# A nanobody against a DUF4826 domain-containing protein

The target was a DUF4826 domain-containing protein, possibly represented here by a single domain. Its binding site combined a short strand and the adjoining loop with neighbouring helices and a stretch near the C-terminus. The binder was a nanobody (VHH) of 123 residues.

Target sequence: MTQEQTQPEQSKELTPEEHAQAQQQSAIWQRECFQSAQKHLAEKGILPKTLIEKESRFIAPLCALWKFKAQTGKNYWVITGRLPTDHAQDTAAENPRDALRYFSLQWQLKADQIMQSGNLDKTQVDFANLLVNRAHGLYEMYERDHLWVNEAS

Starting nanobody sequence: EVQLVESGGGLVKPGGSLRLSCAASGRTSSIIAMAWFRQAPGKEREFVSAIENFGRTNYADSVKGRFTISRDNAKNSLYLQMNSLRAEDTAVYYCAALVVNEIGLKWDLADYWGQGTLVTVSS

Folding the sequences together gives this model.
């Protein structure tokens, strides 16, 4: 049995099915990052209570920046993704763009401290180099205005 | 590397519509965002619209409600549907892509640009 198929509907944009698949991939990536953020906070003795979604910002697949209100009532920034997980109190930055700049600067300082410790093995050098590289990447993203333009409602 | 080629520009009367296309080729899997910019005569290049890997979109205030950005991942193509065109929309429109390459430990962020396509809105 041979069969012709064939009715190509001309695609001009993503189909509804393609939109649904992209949303699923985004949700999986976001869930993995979210779990990493919660684990990091828990390891630091901080129990997250509420995700502040409106102040959270995702630049997939590089990083996800989360804002959480903890059970103590304090708010925290948490950064996750293809980089070391880290956190800071909300006083470190007023918005997610400035939070990237904050982590960029903090990681450069941490890398300098590691390199000046005088007791360096290869693992510490590799981590310091990773911190510097990721700090520069965060700062380059911070500088790109079009990543931070408000979306249309 | 990534190459971008725009098409679809032309002459249109005020109130008309055009659809711009941008074909991406090369190492397109490293693209994390694509955007349209435009440059009118005597002005600096300005942001028009962007779309990110998972569909988040942004628009400049001047085009909101008139322009729609979209992307076809299967064809590696970016589109800009421009409706209700005005004389001030006259410009060369550029396609741009933000690319991340991981080389060893280093993130290498780079912007790639097309050569542009001219849109003229005139009576």

All structures and binding outcomes described here were estimated by computation, and none was measured. Residues are numbered sequentially along each chain, without an antibody numbering scheme.

In the starting model, the nanobody's CDR2 loop lay against target Trp29, Arg57 and Ala60. CDR3 covered target Leu62, Arg82 and the helical face around Gly137, while framework residues Phe37 and Phe47 rested on target His146. Each step was built on the best design so far, called the reference, and compared with it.

## CDR2 beside the target's strand and C-terminal stretch

The first step modeled arginine in place of binder Thr57, and it appeared to leave binding essentially unaffected. This CDR2 threonine had made no lasting contact with the target, and the longer arginine only grazed target Glu151. Opposite charges can attract, but no salt bridge formed here. Elsewhere, binder Trp107 lost its packing against target Arg82. The starting design remained the reference.

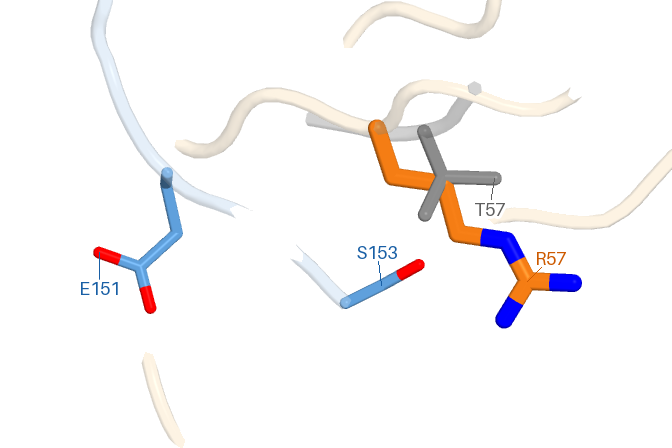
Arginine (orange) in place of binder Thr57 (gray), with target Glu151 and Ser153 in blue. Only one of the repeated predictions is pictured each time, with dashes for its possible hydrogen bonds; the text goes by what most predictions agree on, which may be fewer bonds.

Asparagine in place of binder Glu52, together with leucine in place of Phe54, was predicted to be detrimental to binding. Glu52 had formed a salt bridge with target Arg57, whereas the asparagine only brushed target Phe58. Phe54 had rested against target Ser26, Trp29 and Ala60, and the leucine lay against target Phe58 instead. Binder Asn58 gained a hydrogen bond to the backbone of target His146, which apparently did not make up for the sparser contact nearby. This step alone could not assign the loss to either substitution, and the pair was set aside.

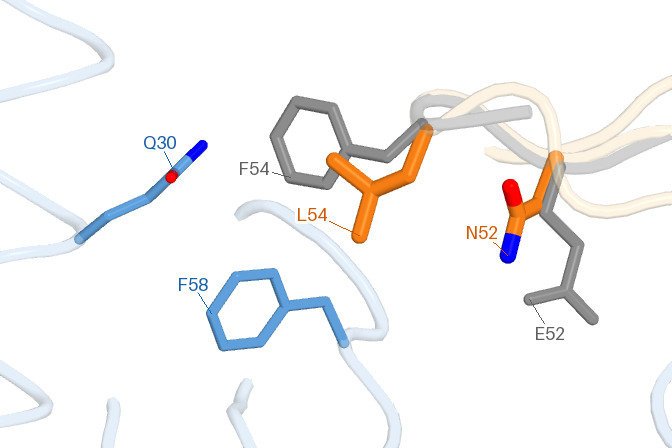
Leucine in place of binder Phe54 and asparagine in place of Glu52, with the old binder laid onto the new pose and target Gln30 and Phe58 drawn.

## CDR3 along the helical face

With proline in place of binder Trp107, computed binding dropped sharply. The tryptophan had spanned target Leu62, Arg82, Leu83, Arg134, Gly137 and Met141, and its backbone had made a hydrogen bond to target Asn133. The proline variant could not be placed reliably on the target. Proline has far less surface than tryptophan, lacks a backbone NH and restricts the shape of a loop, so both lost packing and an altered backbone may have contributed. Trp107 was retained.

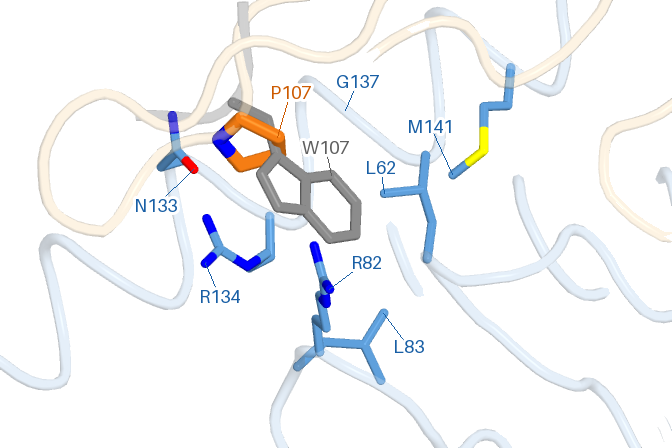
Proline in place of binder Trp107, with the variant laid onto the earlier design's pose among target Leu62, Arg82, Leu83, Asn133, Arg134, Gly137 and Met141.

Tyrosine in place of binder Ile103 left the nanobody about as potent at binding as the reference, according to the prediction. Neither side chain kept up any contact with the target. Although the position lay within CDR3, the aromatic ring seemed to have nothing to engage, and the substitution was not carried forward.

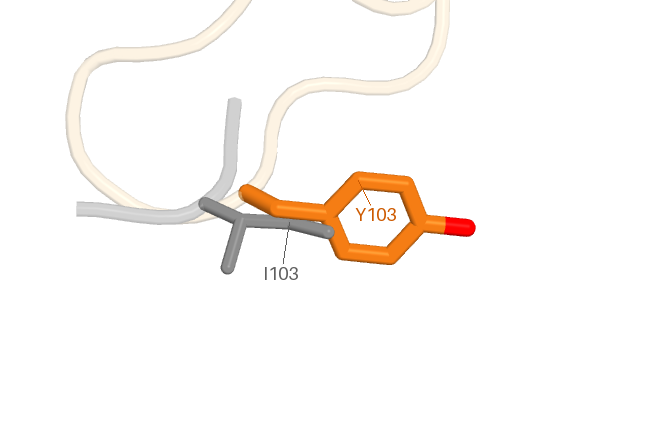
Tyrosine in place of binder Ile103, with no target residue close enough to be drawn.

Aspartate in place of binder Leu105 was expected to leave affinity intact. Both residues formed a hydrogen bond to target Arg134 through their backbone. A main-chain contact can survive a large change in side-chain chemistry, which probably explained why exchanging a hydrophobic group for a charged one mattered so little. The reference was unchanged.

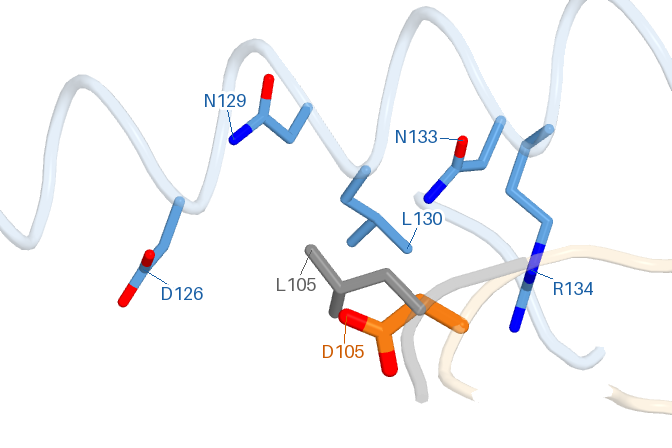
Aspartate in place of binder Leu105, with target Asp126, Asn129, Leu130, Asn133 and Arg134.

Putting serine in place of binder Lys106 seemed to do little to modeled binding. The lysine had leaned on target Asn133, while the shorter serine made only glancing contact with target Asn133 and Arg134. This suggested that neither the lysine's length nor its charge contributed much. The serine was not adopted.

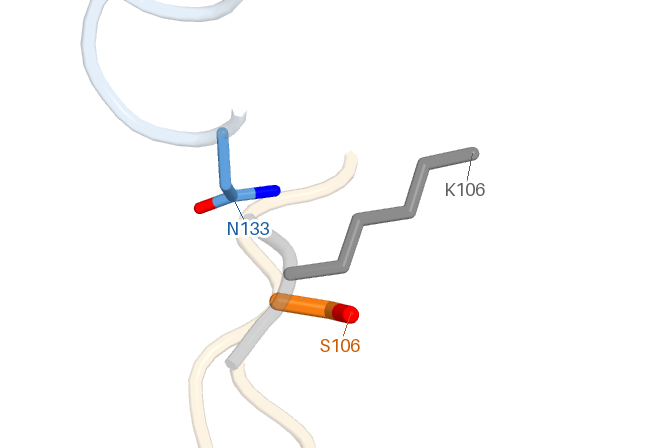
Serine in place of binder Lys106, beside target Asn133.

The next step modeled tyrosine in place of binder Asp111, and it appeared to impair binding. The aspartate had formed a salt bridge with target Arg144, which a neutral, bulky tyrosine could not reproduce. Loss of that charge pair was a plausible cause, although the variant's position on the target was too uncertain for its contacts to be read. Asp111 stayed.

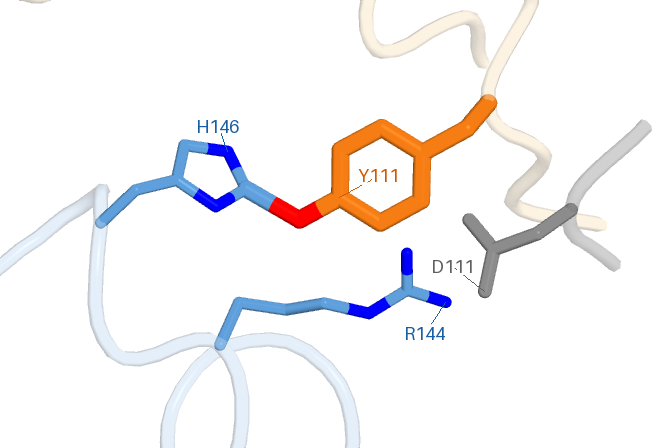
Tyrosine in place of binder Asp111, with target Arg144 and His146.

For predicted binding, asparagine in place of binder Lys106 combined with glutamine in place of Asp111 was strongly detrimental. The original residues had contacted target Asn133 and Arg144, respectively, and no dependable bound arrangement emerged without them. Since position 106 had tolerated serine and position 111 had not tolerated tyrosine, suspicion fell on the missing salt bridge. The asparagine could also have contributed, however, and the size of the loss could not be attributed to either substitution alone. Neither was kept.

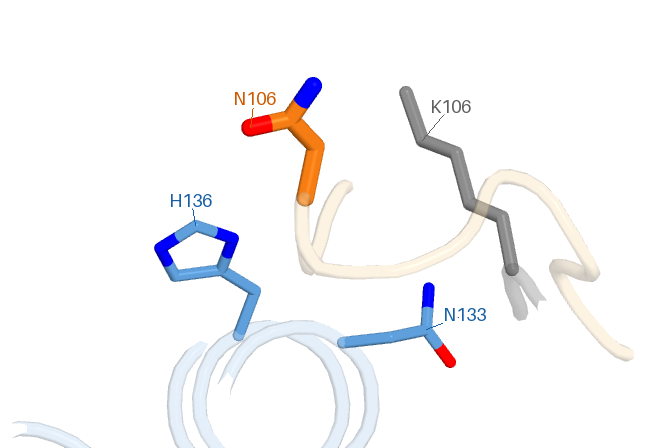
Asparagine in place of binder Lys106, with the variant laid onto the earlier design's pose near target Asn133 and His136.

## The middle of CDR2 and the edge of CDR3

Given leucine in place of binder Phe54 and aspartate in place of Leu105, predicted binding rose. Leu54 settled against target Phe58 and Ala60, where the phenylalanine had met Ser26, Trp29 and Ala60. Asp105 preserved the backbone hydrogen bond to target Arg134. Binder Asn58 again gained a hydrogen bond to the backbone of target His146, while binder Leu98 lost its contact with target Leu147.

The aspartate had been neutral alone, so the leucine, perhaps by letting CDR2 sit differently against the strand, was the likelier contributor. It was not tested alone, however, and a joint effect remained possible. The comparison also suggested that Asn52 had been the liability in the earlier pairing. The design with Leu54 and Asp105 became the reference.

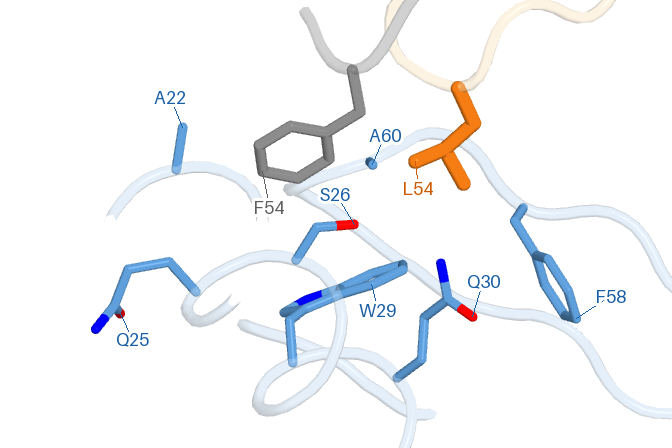
Leucine in place of binder Phe54, with target Ala22, Gln25, Ser26, Trp29, Gln30, Phe58 and Ala60.

Asparagine in place of binder Leu54 rendered the modeled nanobody less potent at binding than the new reference. The packing against target Phe58 and Ala60 dwindled to a faint touch on Phe58. Binder Asn53, Arg56 and Asn58 also lost their hydrogen bonds to the backbone of target Ala60, Leu147 and His146, respectively, although binder Leu98 regained contact with target Leu147. Asparagine is close to leucine in size but polar, so the result suggested that hydrophobic packing here helped hold the rest of CDR2 against the target. Leu54 was retained.

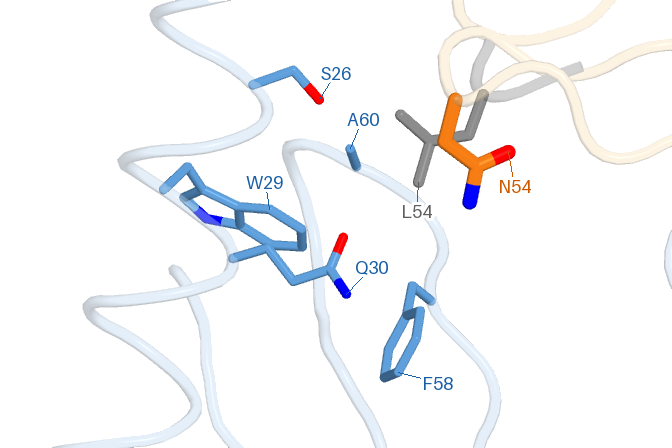
Asparagine in place of binder Leu54, with target Ser26, Trp29, Gln30, Phe58 and Ala60.

Histidine in place of binder Arg56, together with glutamine in place of Asn58, was expected to lower affinity. Despite their like charges, binder Arg56 had lain against target Arg57, and it had also formed a hydrogen bond to the backbone of target Leu147. The histidine held no consistent contact. Gln58 kept the packing against target Val149 but exchanged the hydrogen bond to the backbone of target His146 for bonds to that of Leu147 and Val149.

Elsewhere, binder Leu54 and Leu98 picked up target Gln30 and Leu147, respectively, and framework Ala74 parted from target Glu13. Losing the arginine's contacts may have outweighed the gains, but the two substitutions were not tested separately. Both were discarded.

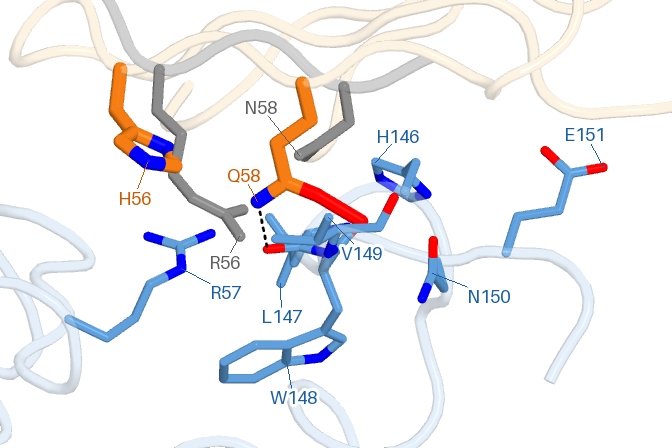
Glutamine in place of binder Asn58 and histidine in place of Arg56, with target Arg57 and the stretch from His146 to Glu151.

## The surface around target Leu62, Leu147 and the C-terminus

Phenylalanine in place of binder Leu109 seemed to help predicted binding. In this CDR3 position, leucine had rested only against target Glu140. The larger ring kept that contact and also reached target Leu62, Gly137 and Met141, probably covering more of the nonpolar surface beside binder Trp107. Binder Thr57 gained a backbone hydrogen bond to target Asn150, and binder Asn58 packed against the same residue. Packing was lost between binder Ile32 and target Leu62, and between binder Glu102 and target Arg82. Phe109 joined Leu54 and Asp105 in the reference.

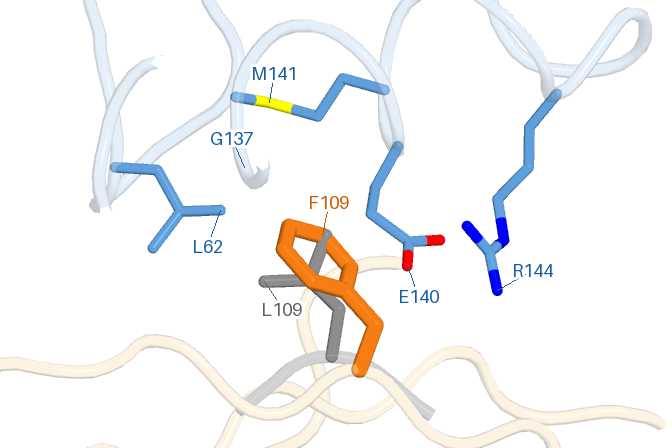
Phenylalanine in place of binder Leu109, with target Leu62, Gly137, Glu140, Met141 and Arg144.

When leucine in place of binder Tyr59 was modeled, binding appeared unaffected. The tyrosine, at the end of CDR2, had only skimmed target Val149 and Asn150. Leucine made contact with target Ala152, but binder Thr57 and Asn58 lost their hold on target Asn150. These peripheral contacts may have offset one another or simply mattered little. The reference kept Tyr59.

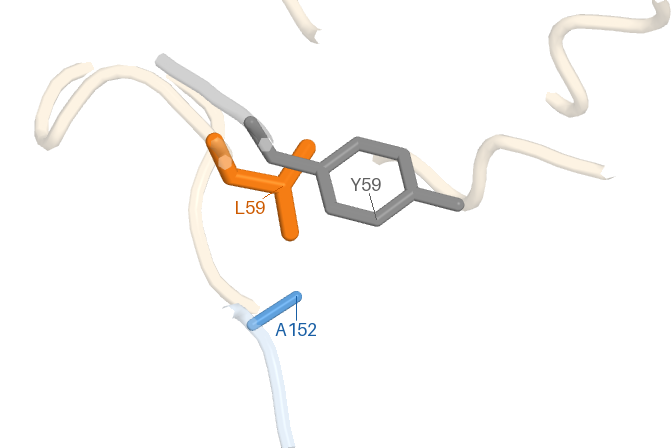
Leucine in place of binder Tyr59, beside target Ala152.

For computed binding, isoleucine in place of binder Glu52 was beneficial. The glutamate had paired with target Arg57 and lain against target Leu147. Isoleucine gave up the salt bridge, kept Leu147 and added target Ile59. Neighbouring binder Asn53 gained packing against target Ala60, while the contacts of binder Thr57 and Asn58 with target Asn150 disappeared. Burying a carboxylate carries a cost in lost hydration, so a branched hydrocarbon plausibly suited these aliphatic neighbours better. Ile52 was carried into the reference.

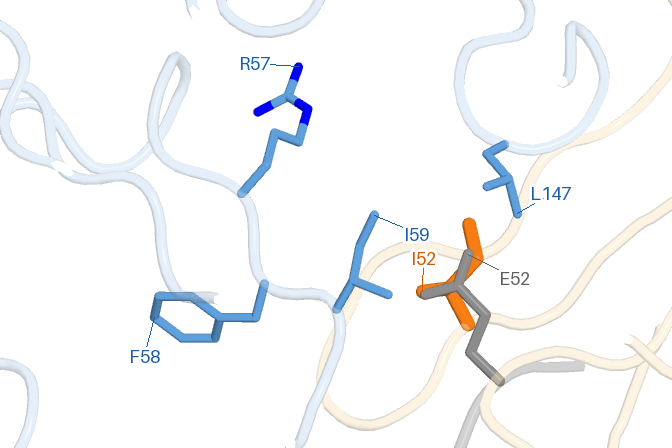
Isoleucine in place of binder Glu52, with target Arg57, Phe58, Ile59 and Leu147.

With phenylalanine in place of binder Val100, predicted binding dropped. Both side chains at this CDR3 position met target Leu62, and the larger ring found no additional partner. Crowding was possible, but the contacts did not explain the loss. Val100 stayed.

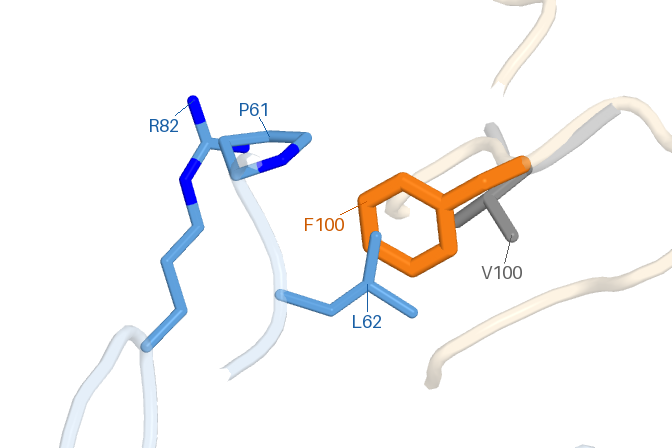
Phenylalanine in place of binder Val100, with target Pro61, Leu62 and Arg82.

Threonine in place of binder Ile52 was predicted to make the nanobody less potent at binding than the reference. Contact with target Ile59 vanished, contact with target Leu147 became marginal, and binder Leu54 no longer rested against target Trp29. Threonine shares isoleucine's branching but is shorter and carries a hydroxyl group, which suggested that the position depended on nonpolar reach. Ile52 was retained.

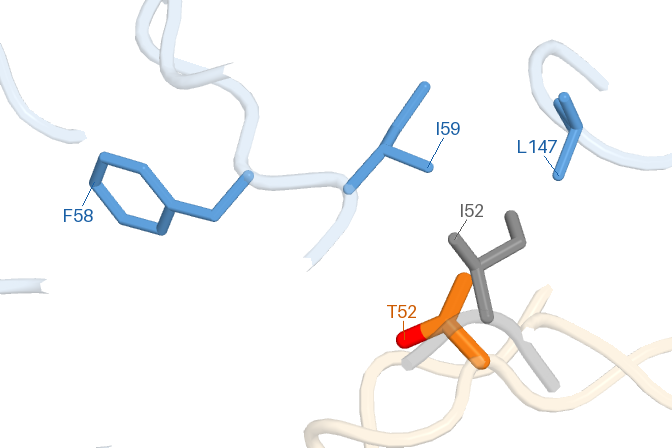
Threonine in place of binder Ile52, with target Phe58, Ile59 and Leu147.

## The interface as a whole

The best design overall carried isoleucine in place of Glu52, leucine in place of Phe54, aspartate in place of Leu105 and phenylalanine in place of Leu109. It was predicted to bind far better than the starting nanobody, and its interface was modeled with confidence.

Final nanobody sequence: EVQLVESGGGLVKPGGSLRLSCAASGRTSSIIAMAWFRQAPGKEREFVSAIINLGRTNYADSVKGRFTISRDNAKNSLYLQMNSLRAEDTAVYYCAALVVNEIGDKWDFADYWGQGTLVTVSS

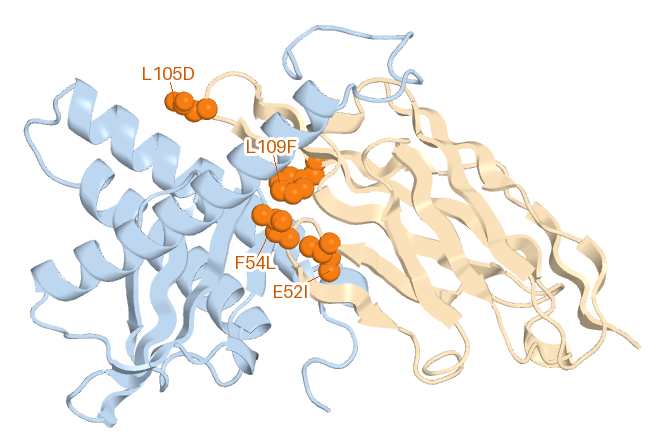
The whole final complex, with the target in pale blue, the binder in pale orange and the side chains that differ from the start as orange spheres.

In CDR2, the predictions favored medium-sized aliphatic side chains: Ile52 against target Ile59 and Leu147, and Leu54 against target Ser26, Trp29, Phe58 and Ala60. Around them, binder Asn53 and Asn58 formed hydrogen bonds to the target backbone, and Arg56 lay along target Arg57. Framework Phe37 and Phe47 still covered target His146, though their importance was not tested.

In CDR3, the predictions favored large aromatic residues at 107 and 109 over target Leu62 and the helix around Gly137, a compact valine at 100, and an aspartate at 111 facing target Arg144. Binder Glu102, also untested, formed salt bridges with target Arg82 and Arg134. Single substitutions at binder positions 57, 59, 103, 105 and 106 made little difference.

The predictions argued against small polar residues at binder positions 52 and 54, a bulky ring at 100, proline at 107, removal of the charge at 111, and the pairing of His56 with Gln58.